Editing a nanobody against a Neisseriaceae shikimate kinase

The starting design was a nanobody modelled against a Neisseriaceae protein annotated as shikimate kinase, with its CDR1 and CDR2 loops along a target loop and strand, and its framework and CDR3 against a helix. Every structure and every shift in binding described here came from computation, not experiment.

The target sequence, possibly a single domain, was: MEHAERASSLLKLISHPHRLMILCLLAQSERNVTEIVNIIGINQTAVSNHLAKLRAKGVVDYTRYHRILQYRITSPEIFNLLEAMCQVYCATDREAKQ

The starting nanobody, numbered sequentially rather than by an antibody scheme, was: QVQLQESGGGLVQAGGSLRLSCAASGNIDSNARMGWYRQAPGKEREFVAAISGSGNAIYADSVKGRFTISRDNAKNTVYLQMNSLKPEDTAVYYCASSGREYWGQGTQVTVSS

Predicted starting complex, target first:
């Protein structure tokens, strides 16, 4: 029962399209908020709020470089789930890019 | 454009150790996540370990405590130290950069019982 509740909570967290896009970007490389905004194209406040929700659940964290917060994925469970999902999407995108 | 070249694979007895290296060249992003994946005969490629640009590592459950990923940004090289190897670790090991965007050619690791 606890495993199902934890899995459900994580799935609800990543089911939001913008949070999923943010996580896919962070699976590729560490990024700050400005980089994420520039790639996804939603406003900075929205990106920051999504990152805060992800951080509160232990999914992402940051390292401070002066005034810049460089975000990364820290949850092994979420990273493994993203890898499985990316395997489906990335294989298709990689084949198309050839 | 990034090119990846693995080395360090080979044949080793169960309980032994190997150290894999992956040298990256081309337009390297020091923030790019680097990783190791493996593919055994008849199985799908699976995640083994990844390391962020700042050095934070994530491991698959099957290798935790036995494998250690590290990187040397000055050399643009990522390493996989594999200890307490088991026959189940036998696979072709692939280096990847920027998540799953760039791949090496793979290096064979064979663990005999």
């Amino acid at each position: 029962m606890e495993h199902a509740e934890r899995a459900s909570s994580l799935l609800k967290l990543i089911s939001h399209p913008h949070r999923l896009m943010i996580l896919c970007l962070l699976a590729q490389s560490e990024r700050n908020v400005t980089e994420i905004v520039n790639i996804i194209g939603i406003n900075q406040t929205a990106v920051s709020n999504h990152l805060a929700k992800l951080r509160a659940k232990g999914v992402v964290d940051y390292t401070r470089y002066h005034r810049i917060l460089q975000y990364r994925i820290t949850s092994p469970e979420i990273f493994n789930l993203l890898e499985a999902m990316c395997q489906v999407y990335c294989a298709t995108d990689r084949e198309a890019k050839q | 454009q990034v090119q990846l070249q693995e080395s360090g694979g080979g044949l080793v007895q169960a309980g032994g150790s190997l150290r894999l290296s992956c040298a990256a060249s081309g337009n390297i992003d020091s923030n790019a996540r680097m990783g190791w994946y493996r593919q055994a005969p008849g199985k799908e490629r699976e995640f083994v370990a990844a390391i962020s640009g700042s050095g934070n590592a994530i491991y698959a459950d099957s290798v935790k405590g036995r494998f250690t990923i590290s990187r040397d940004n000055a050399k643009n090289t990522v390493y996989l130290q594999m200890n307490s190897l088991k026959p189940e670790d036998t696979a072709v090991y692939y280096c990847a950069s920027s998540g799953r965007e760039y791949w090496g050619q793979g290096t064979q690791v064979t663990v005999s019982s």

The binder's Asn31, Ser52 and Ser54 hydrogen-bonded to the target's loop residue Glu30. On the target helix, Phe79 was surrounded by the binder's Arg33, Phe47, Ala50 and Ile58, while Glu83 paired with the binder's Tyr37 and Arg100. Each design was made from the best so far, called the reference, and compared with it. All edits were in the binder.

The first design changed alanine 50 to valine, serine 54 to asparagine and glycine 99 to leucine. Ala50 had rested on target Phe79, Ser54 had bonded to Glu30, and Gly99, in CDR3, had grazed Ala27 and Gln28. The combination was predicted to be harmful and gave no reliable pose. All three side chains grew, so crowding was possible.

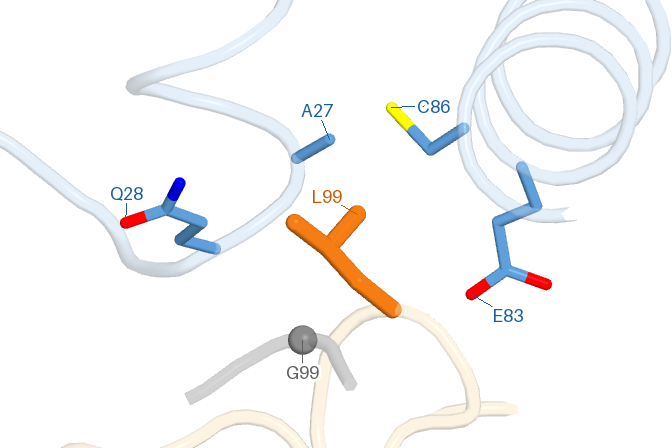
Glycine 99 to leucine near target Ala27 and Gln28, with the old residue gray, the new one orange and the target blue. Each close-up shows one of several predicted models, with close polar atoms joined by dashes; the text counts only contacts that most of the models share.

Serine 54 to aspartate was paired with glutamate 101 to leucine. Ser54 had bonded to target Glu30, while Glu101, in CDR3, had no steady partner. This was computed to be unfavorable, and the placement became uncertain. A carboxylate beside Glu30 may have been repelled.

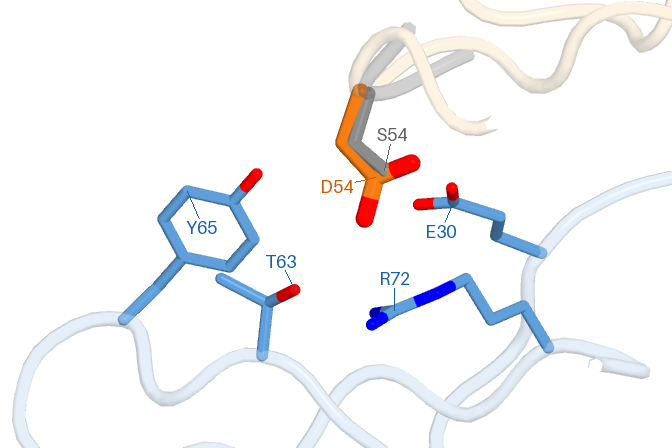
Serine 54 to aspartate near target Glu30 and Arg72, overlaid on the reference pose.

Another design combined alanine 50 to leucine, serine 54 to lysine and arginine 100 to histidine. Ala50 had touched target Phe79, Ser54 had held Glu30, and Arg100 had formed a salt bridge with Glu83 while lying against Cys86 and Gln87. The edits were predicted to diminish binding, with no dependable pose. Histidine, shorter and mostly neutral, probably could not replace that bridge.

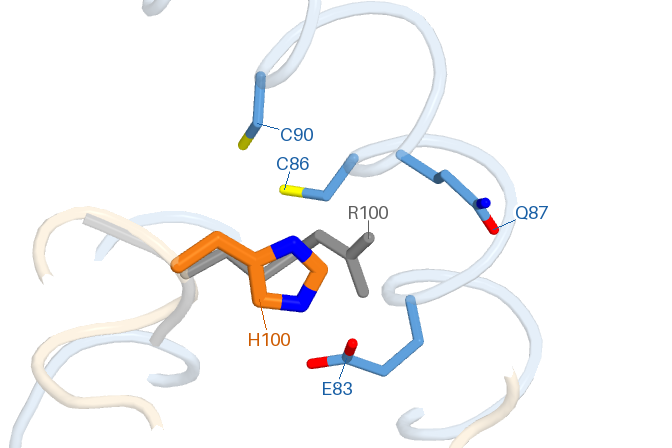
Arginine 100 to histidine near target Glu83, Cys86 and Gln87, overlaid on the reference pose.

Next came alanine 32 to asparagine, glycine 53 to histidine and arginine 100 to tyrosine. Ala32 had brushed target Gln28 and Ser29, Gly53 had brushed Glu30, and Arg100 had paired with Glu83. The set was computed to be unfavorable, and no clear arrangement emerged. Lost charge or added bulk near the target loop could have been responsible.

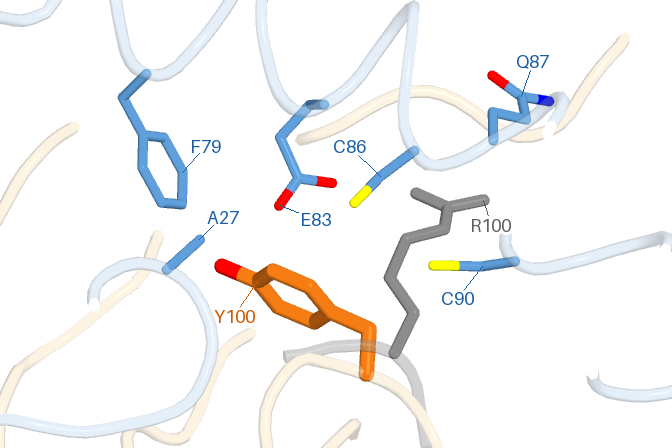
Arginine 100 to tyrosine near target Glu83 and Cys86, overlaid on the reference pose.

Glycine 53 to proline, asparagine 56 to glycine and glycine 99 to proline were tried together. The glycines had skimmed the target's Glu30 and Ala27 region, respectively, and Asn56 had leaned on Arg72. A harmful effect was predicted, with the pose unresolved. Proline forbids many backbone angles open to glycine and may have distorted the binder's loops.

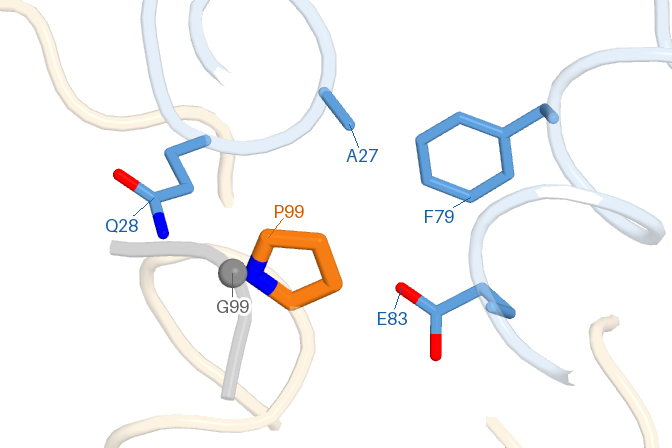
Glycine 99 to proline near target Ala27 and Gln28.

Within CDR1, aspartate 29 to proline accompanied asparagine 31 to aspartate and alanine 32 to leucine. Asn31 had hydrogen-bonded to target Gln70 and the Glu30 backbone, while the other two had lightly met Ser29. Predicted binding diminished, and no trustworthy pose remained. The edits may have reshaped CDR1 or brought negative charge too near Glu30.

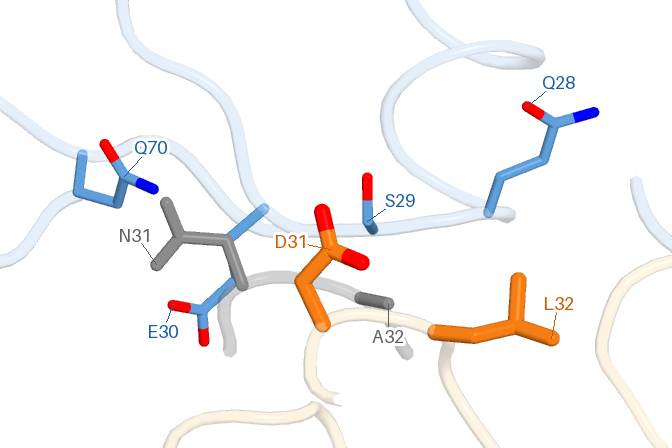
Asparagine 31 to aspartate and alanine 32 to leucine near target Ser29, Glu30 and Gln70.

In CDR2, glycine 53 to serine was joined by serine 54 to asparagine. Gly53 had grazed target Glu30, and Ser54 had bonded to it. The pair was computed to be unfavorable and could not be placed with confidence. Even modest enlargement may have strained this turn.

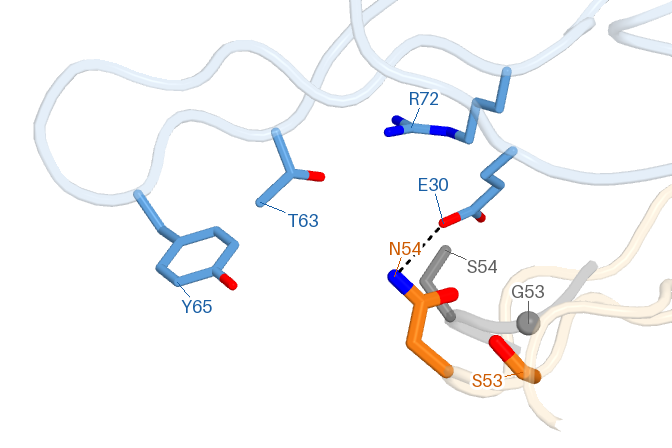
Glycine 53 to serine and serine 54 to asparagine near target Glu30 and Arg72.

The following design carried arginine 33 to lysine, isoleucine 58 to histidine and serine 98 to arginine. Arg33 had bonded to the target backbone at Ala27 and Gln28 and touched Phe79, Ile58 had covered Pro76 and Phe79, and Ser98 had grazed Gln28. These edits were predicted to be harmless but no improvement, and were not kept. Lys33 retained the Gln28 bond and lay against Ala27 and Phe79, His58 kept only Phe79, and Arg98 approached the like-charged target Arg31. New hydrogen bonds from binder Asn31 to Ser29 and Arg100 to Gln87 may have offset the losses.

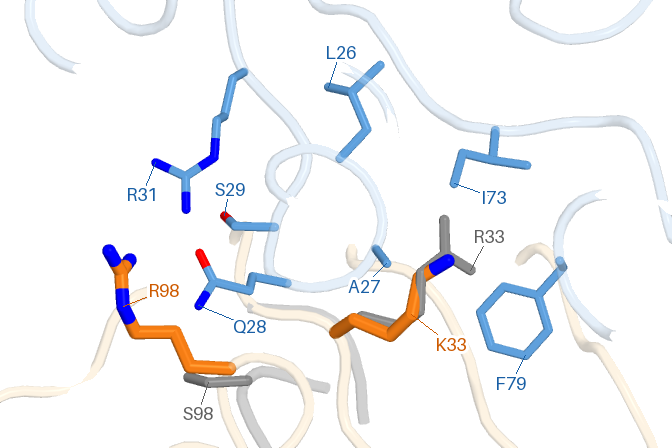
Arginine 33 to lysine and serine 98 to arginine near target Ala27, Gln28, Arg31 and Phe79.

Serine 54 to glycine was combined with serine 98 to glycine and glutamate 101 to arginine. Ser54 had held target Glu30 by side chain and backbone, Ser98 had brushed Gln28, and Glu101 had been free. The result was computed to be neutral, so the reference stayed. Gly54 kept the backbone bond, Gly98 still brushed Gln28, and Arg101 only just reached target Glu95. The Ser54 hydroxyl thus seemed dispensable in this setting.

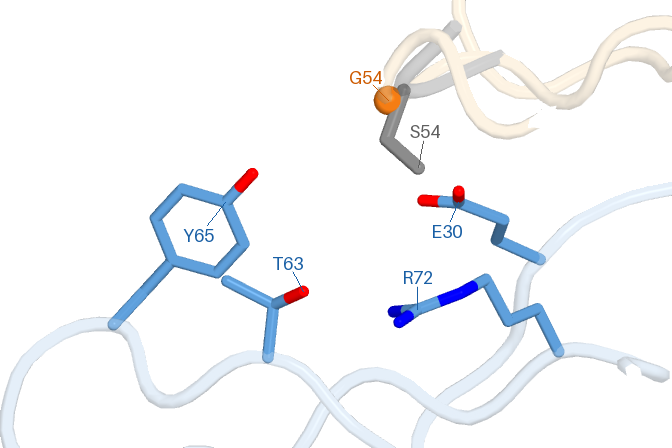
Serine 54 to glycine near target Glu30 and Arg72.

Arginine 33 to lysine returned with glycine 99 to arginine and tyrosine 102 to asparagine. Arg33 had engaged target Ala27, Gln28 and Phe79, Gly99 had skimmed the first two, and Tyr102 had no lasting contact. This design was predicted to diminish binding and lacked a credible pose. Since Lys33 had been tolerated earlier, suspicion fell on the CDR3 edits.

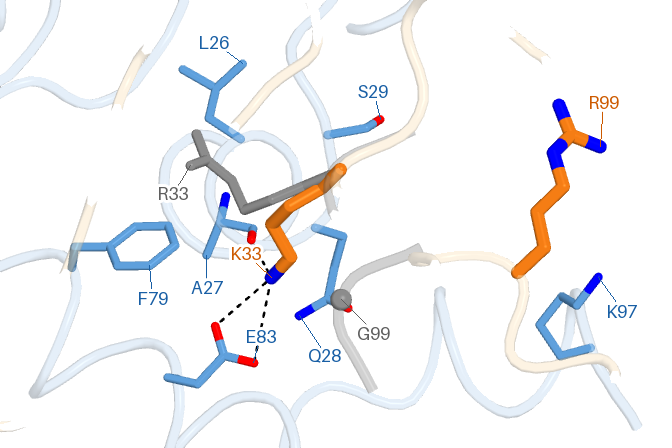
Arginine 33 to lysine and glycine 99 to arginine near target Ala27, Gln28 and Phe79.

Serine 52 to threonine came with glutamate 101 to isoleucine. Ser52 had nestled against target Glu30 and hydrogen-bonded to it, whereas Glu101 had no regular partner. The computed effect was unfavorable, with no settled pose. Threonine's extra methyl may have hindered the hydroxyl's approach, though the edits were not separated.

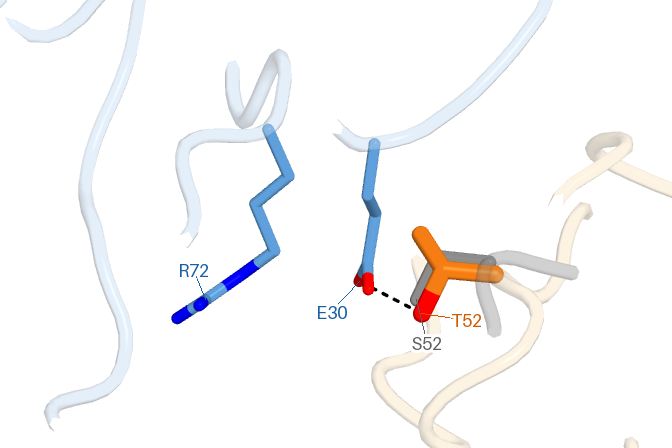
Serine 52 to threonine near target Glu30 and Arg72.

Serine 54 to asparagine was then paired with isoleucine 58 to valine. The old residues had bonded to target Glu30 and covered Pro76 and Phe79, respectively. The pair was predicted to be harmful, leaving the placement doubtful. Every design containing Asn54 had fared this way, which suggested, without proving, that it fitted the turn poorly.

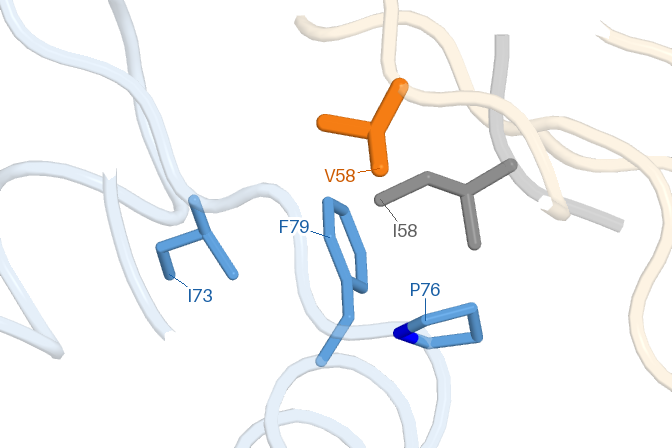
Isoleucine 58 to valine near target Pro76 and Phe79.

Aspartate 29 to tryptophan was tested with arginine 100 to aspartate. Asp29 had grazed target Ser29, and Arg100 had bridged to Glu83. Binding was predicted to diminish, and no firm pose was found. Reversing the charge opposite Glu83 plausibly turned attraction into repulsion.

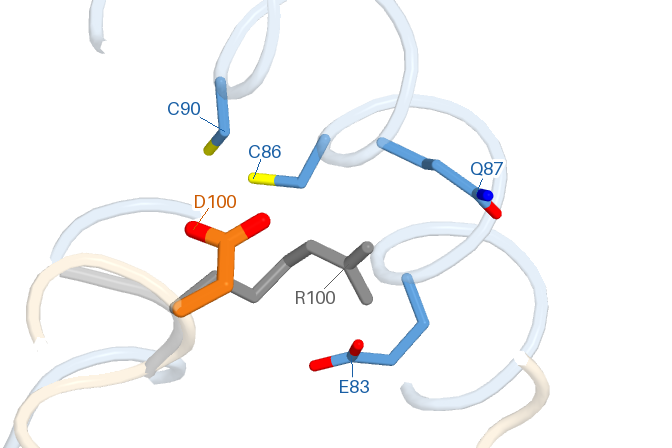
Arginine 100 to aspartate near target Glu83 and Gln87, overlaid on the reference pose.

A further design made serine 54 to glycine, asparagine 56 to threonine and tyrosine 102 to histidine. Ser54 had bonded to target Glu30, Asn56 had rested on Arg72, and Tyr102 had no steady contact. It was computed to be unfavorable, without a reliable pose. Gly54 had been tolerated before, so the branched Thr56 or His102 was the likelier cause.

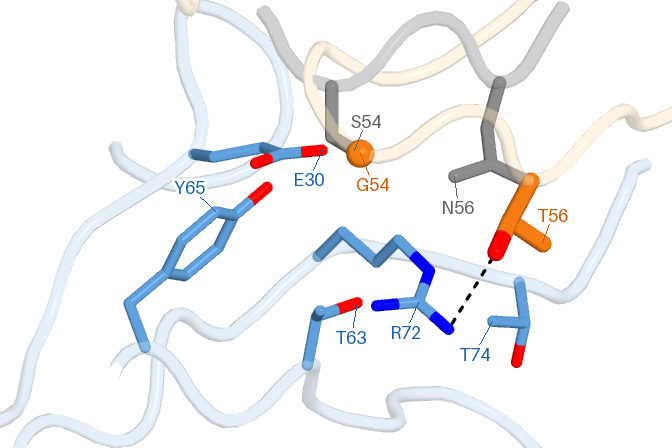
Serine 54 to glycine and asparagine 56 to threonine near target Glu30 and Arg72.

Asparagine 31 to phenylalanine was combined with asparagine 56 to aspartate. Asn31 had bonded to target Gln70 and the Glu30 backbone, and Asn56 had leaned on Arg72. The pair was predicted to boost binding and became the reference. Phe31 kept the Glu30 backbone bond, added one to Ser29, and laid its ring against Glu30, Tyr65 and Gln70. Asp56 formed a salt bridge with Arg72. Either the extra buried surface or the charge pairing could have explained the gain.

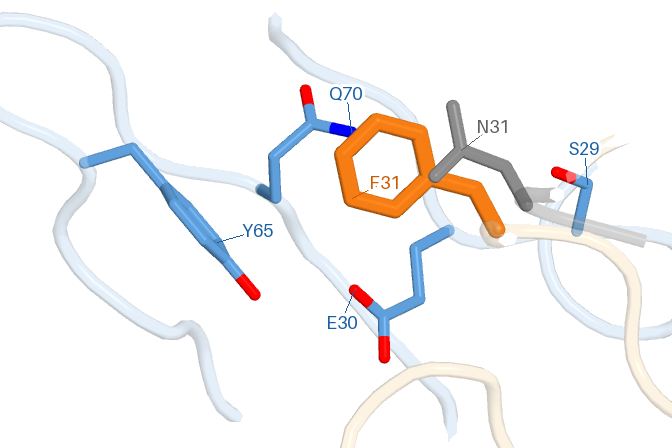
Asparagine 31 to phenylalanine near target Ser29, Glu30, Tyr65 and Gln70.

On this reference came serine 30 to lysine, arginine 33 to tryptophan and isoleucine 58 to valine. Ser30 had no steady partner. Arg33 had bonded to the target backbone at Ala27, Gln28 and Ile73 and touched Phe79, while Ile58 had covered Thr74, Pro76 and Phe79. The set was computed to be favorable and was carried forward. Trp33 kept the Gln28 bond, hydrogen-bonded to the Leu26 backbone, and fitted against Ala27, Gln28, Ser29, Ile73 and Phe79. Val58 retained Pro76 and Phe79, and Lys30 stayed free. The indole, a broad ring with a hydrogen-bond donor, seemed well suited to a site mixing nonpolar surface with exposed backbone.

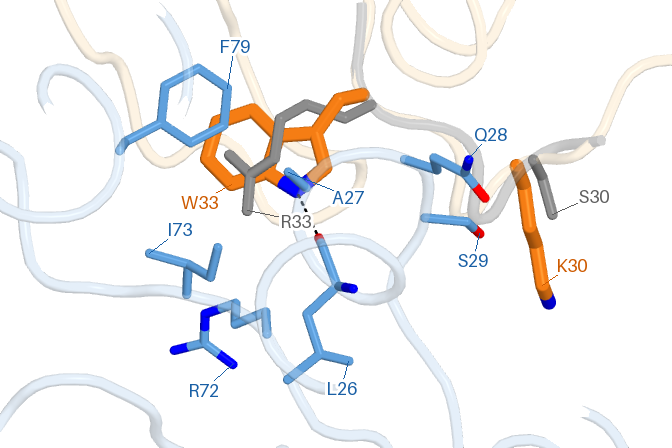
Arginine 33 to tryptophan and serine 30 to lysine, with target Leu26, Ala27, Gln28, Ile73 and Phe79.

Lysine 30 to serine was then paired with tryptophan 33 to isoleucine. Lys30 had touched nothing steadily, while Trp33 had sat between target Leu26 and Phe79. This was predicted to be very harmful, and the reference stayed. The nanobody adopted a different pose, with Ile33 against target Tyr65, Ile68 and Gln70. Because position 30 made no steady contact in either form, losing the indole was the probable cause: isoleucine offers neither its breadth nor its donor.

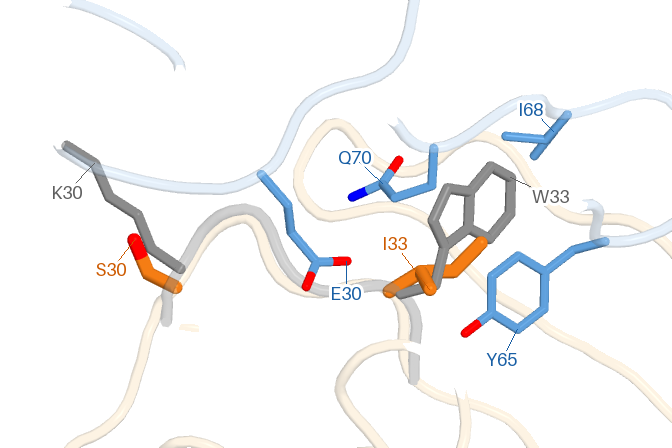
Tryptophan 33 to isoleucine and lysine 30 to serine, in superimposed models, with target Tyr65, Ile68 and Gln70.

Aspartate 56 to asparagine was combined with serine 98 to leucine and glutamate 101 to tryptophan. Asp56 had bridged to target Arg72, Ser98 had grazed Gln28, and Glu101 had remained unengaged. The edits were predicted to be helpful and were kept. The pose shifted: Leu98 reached Phe79, Trp101 lay on Leu82, Glu83 and Cys86 with a backbone bond to Arg94, and Asn56 bonded to Glu30 while touching Arg72. In the framework, Arg45 gained a salt bridge with target Glu83, Tyr37 bonded to the Phe79 backbone, and Phe47 reached Pro76. Better coverage of the helix apparently outweighed the loss of the Arg72 bridge and of Phe31's backbone bonds.

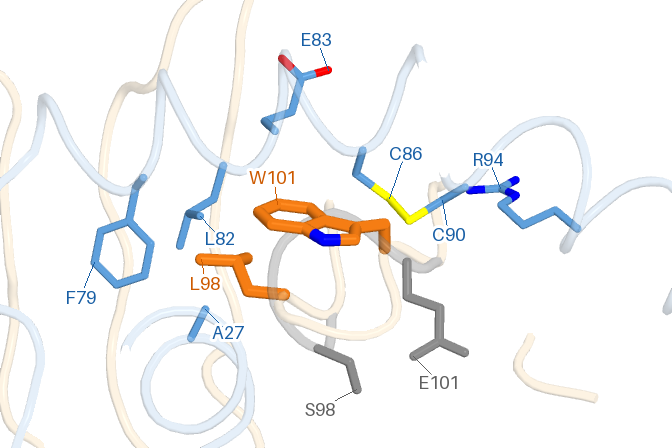
Glutamate 101 to tryptophan and serine 98 to leucine, in superimposed models, with target Phe79, Leu82, Cys86 and Arg94.

This design was the best overall, with a confidently modelled interface and predicted binding far better than the start. It carried Lys30, Phe31, Trp33, Val58, Leu98 and Trp101.

Its sequence was: QVQLQESGGGLVQAGGSLRLSCAASGNIDKFAWMGWYRQAPGKEREFVAAISGSGNAVYADSVKGRFTISRDNAKNTVYLQMNSLKPEDTAVYYCASLGRWYWGQGTQVTVSS

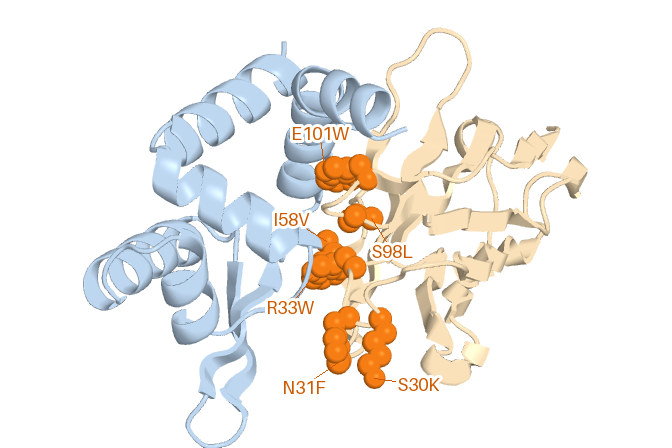
The whole final complex, with the target pale blue, the binder pale orange and side chains differing from the start as orange spheres.

The predictions favored a binder that enclosed target Phe79 with nonpolar side chains at positions 33, 47, 58 and 98. The best evidence was for tryptophan at 33, which also bonded to the target backbone. Tryptophan at 101 covered the helix around Leu82 and Cys86, where designs with leucine or isoleucine had fared poorly, though alongside other edits. Target Glu30 was best served by small hydrogen-bond donors at 52, 54 and 56, and Glu83 by a positive partner, first Arg100 and later Arg45. The predictions argued against enlarging positions 50, 52, 53, 54 or 99, putting proline in the loops, or placing acids opposite Glu30 or Glu83, although these warnings all rested on combined edits. One like-charge pairing, binder Asp61 near target Glu77, remained untested.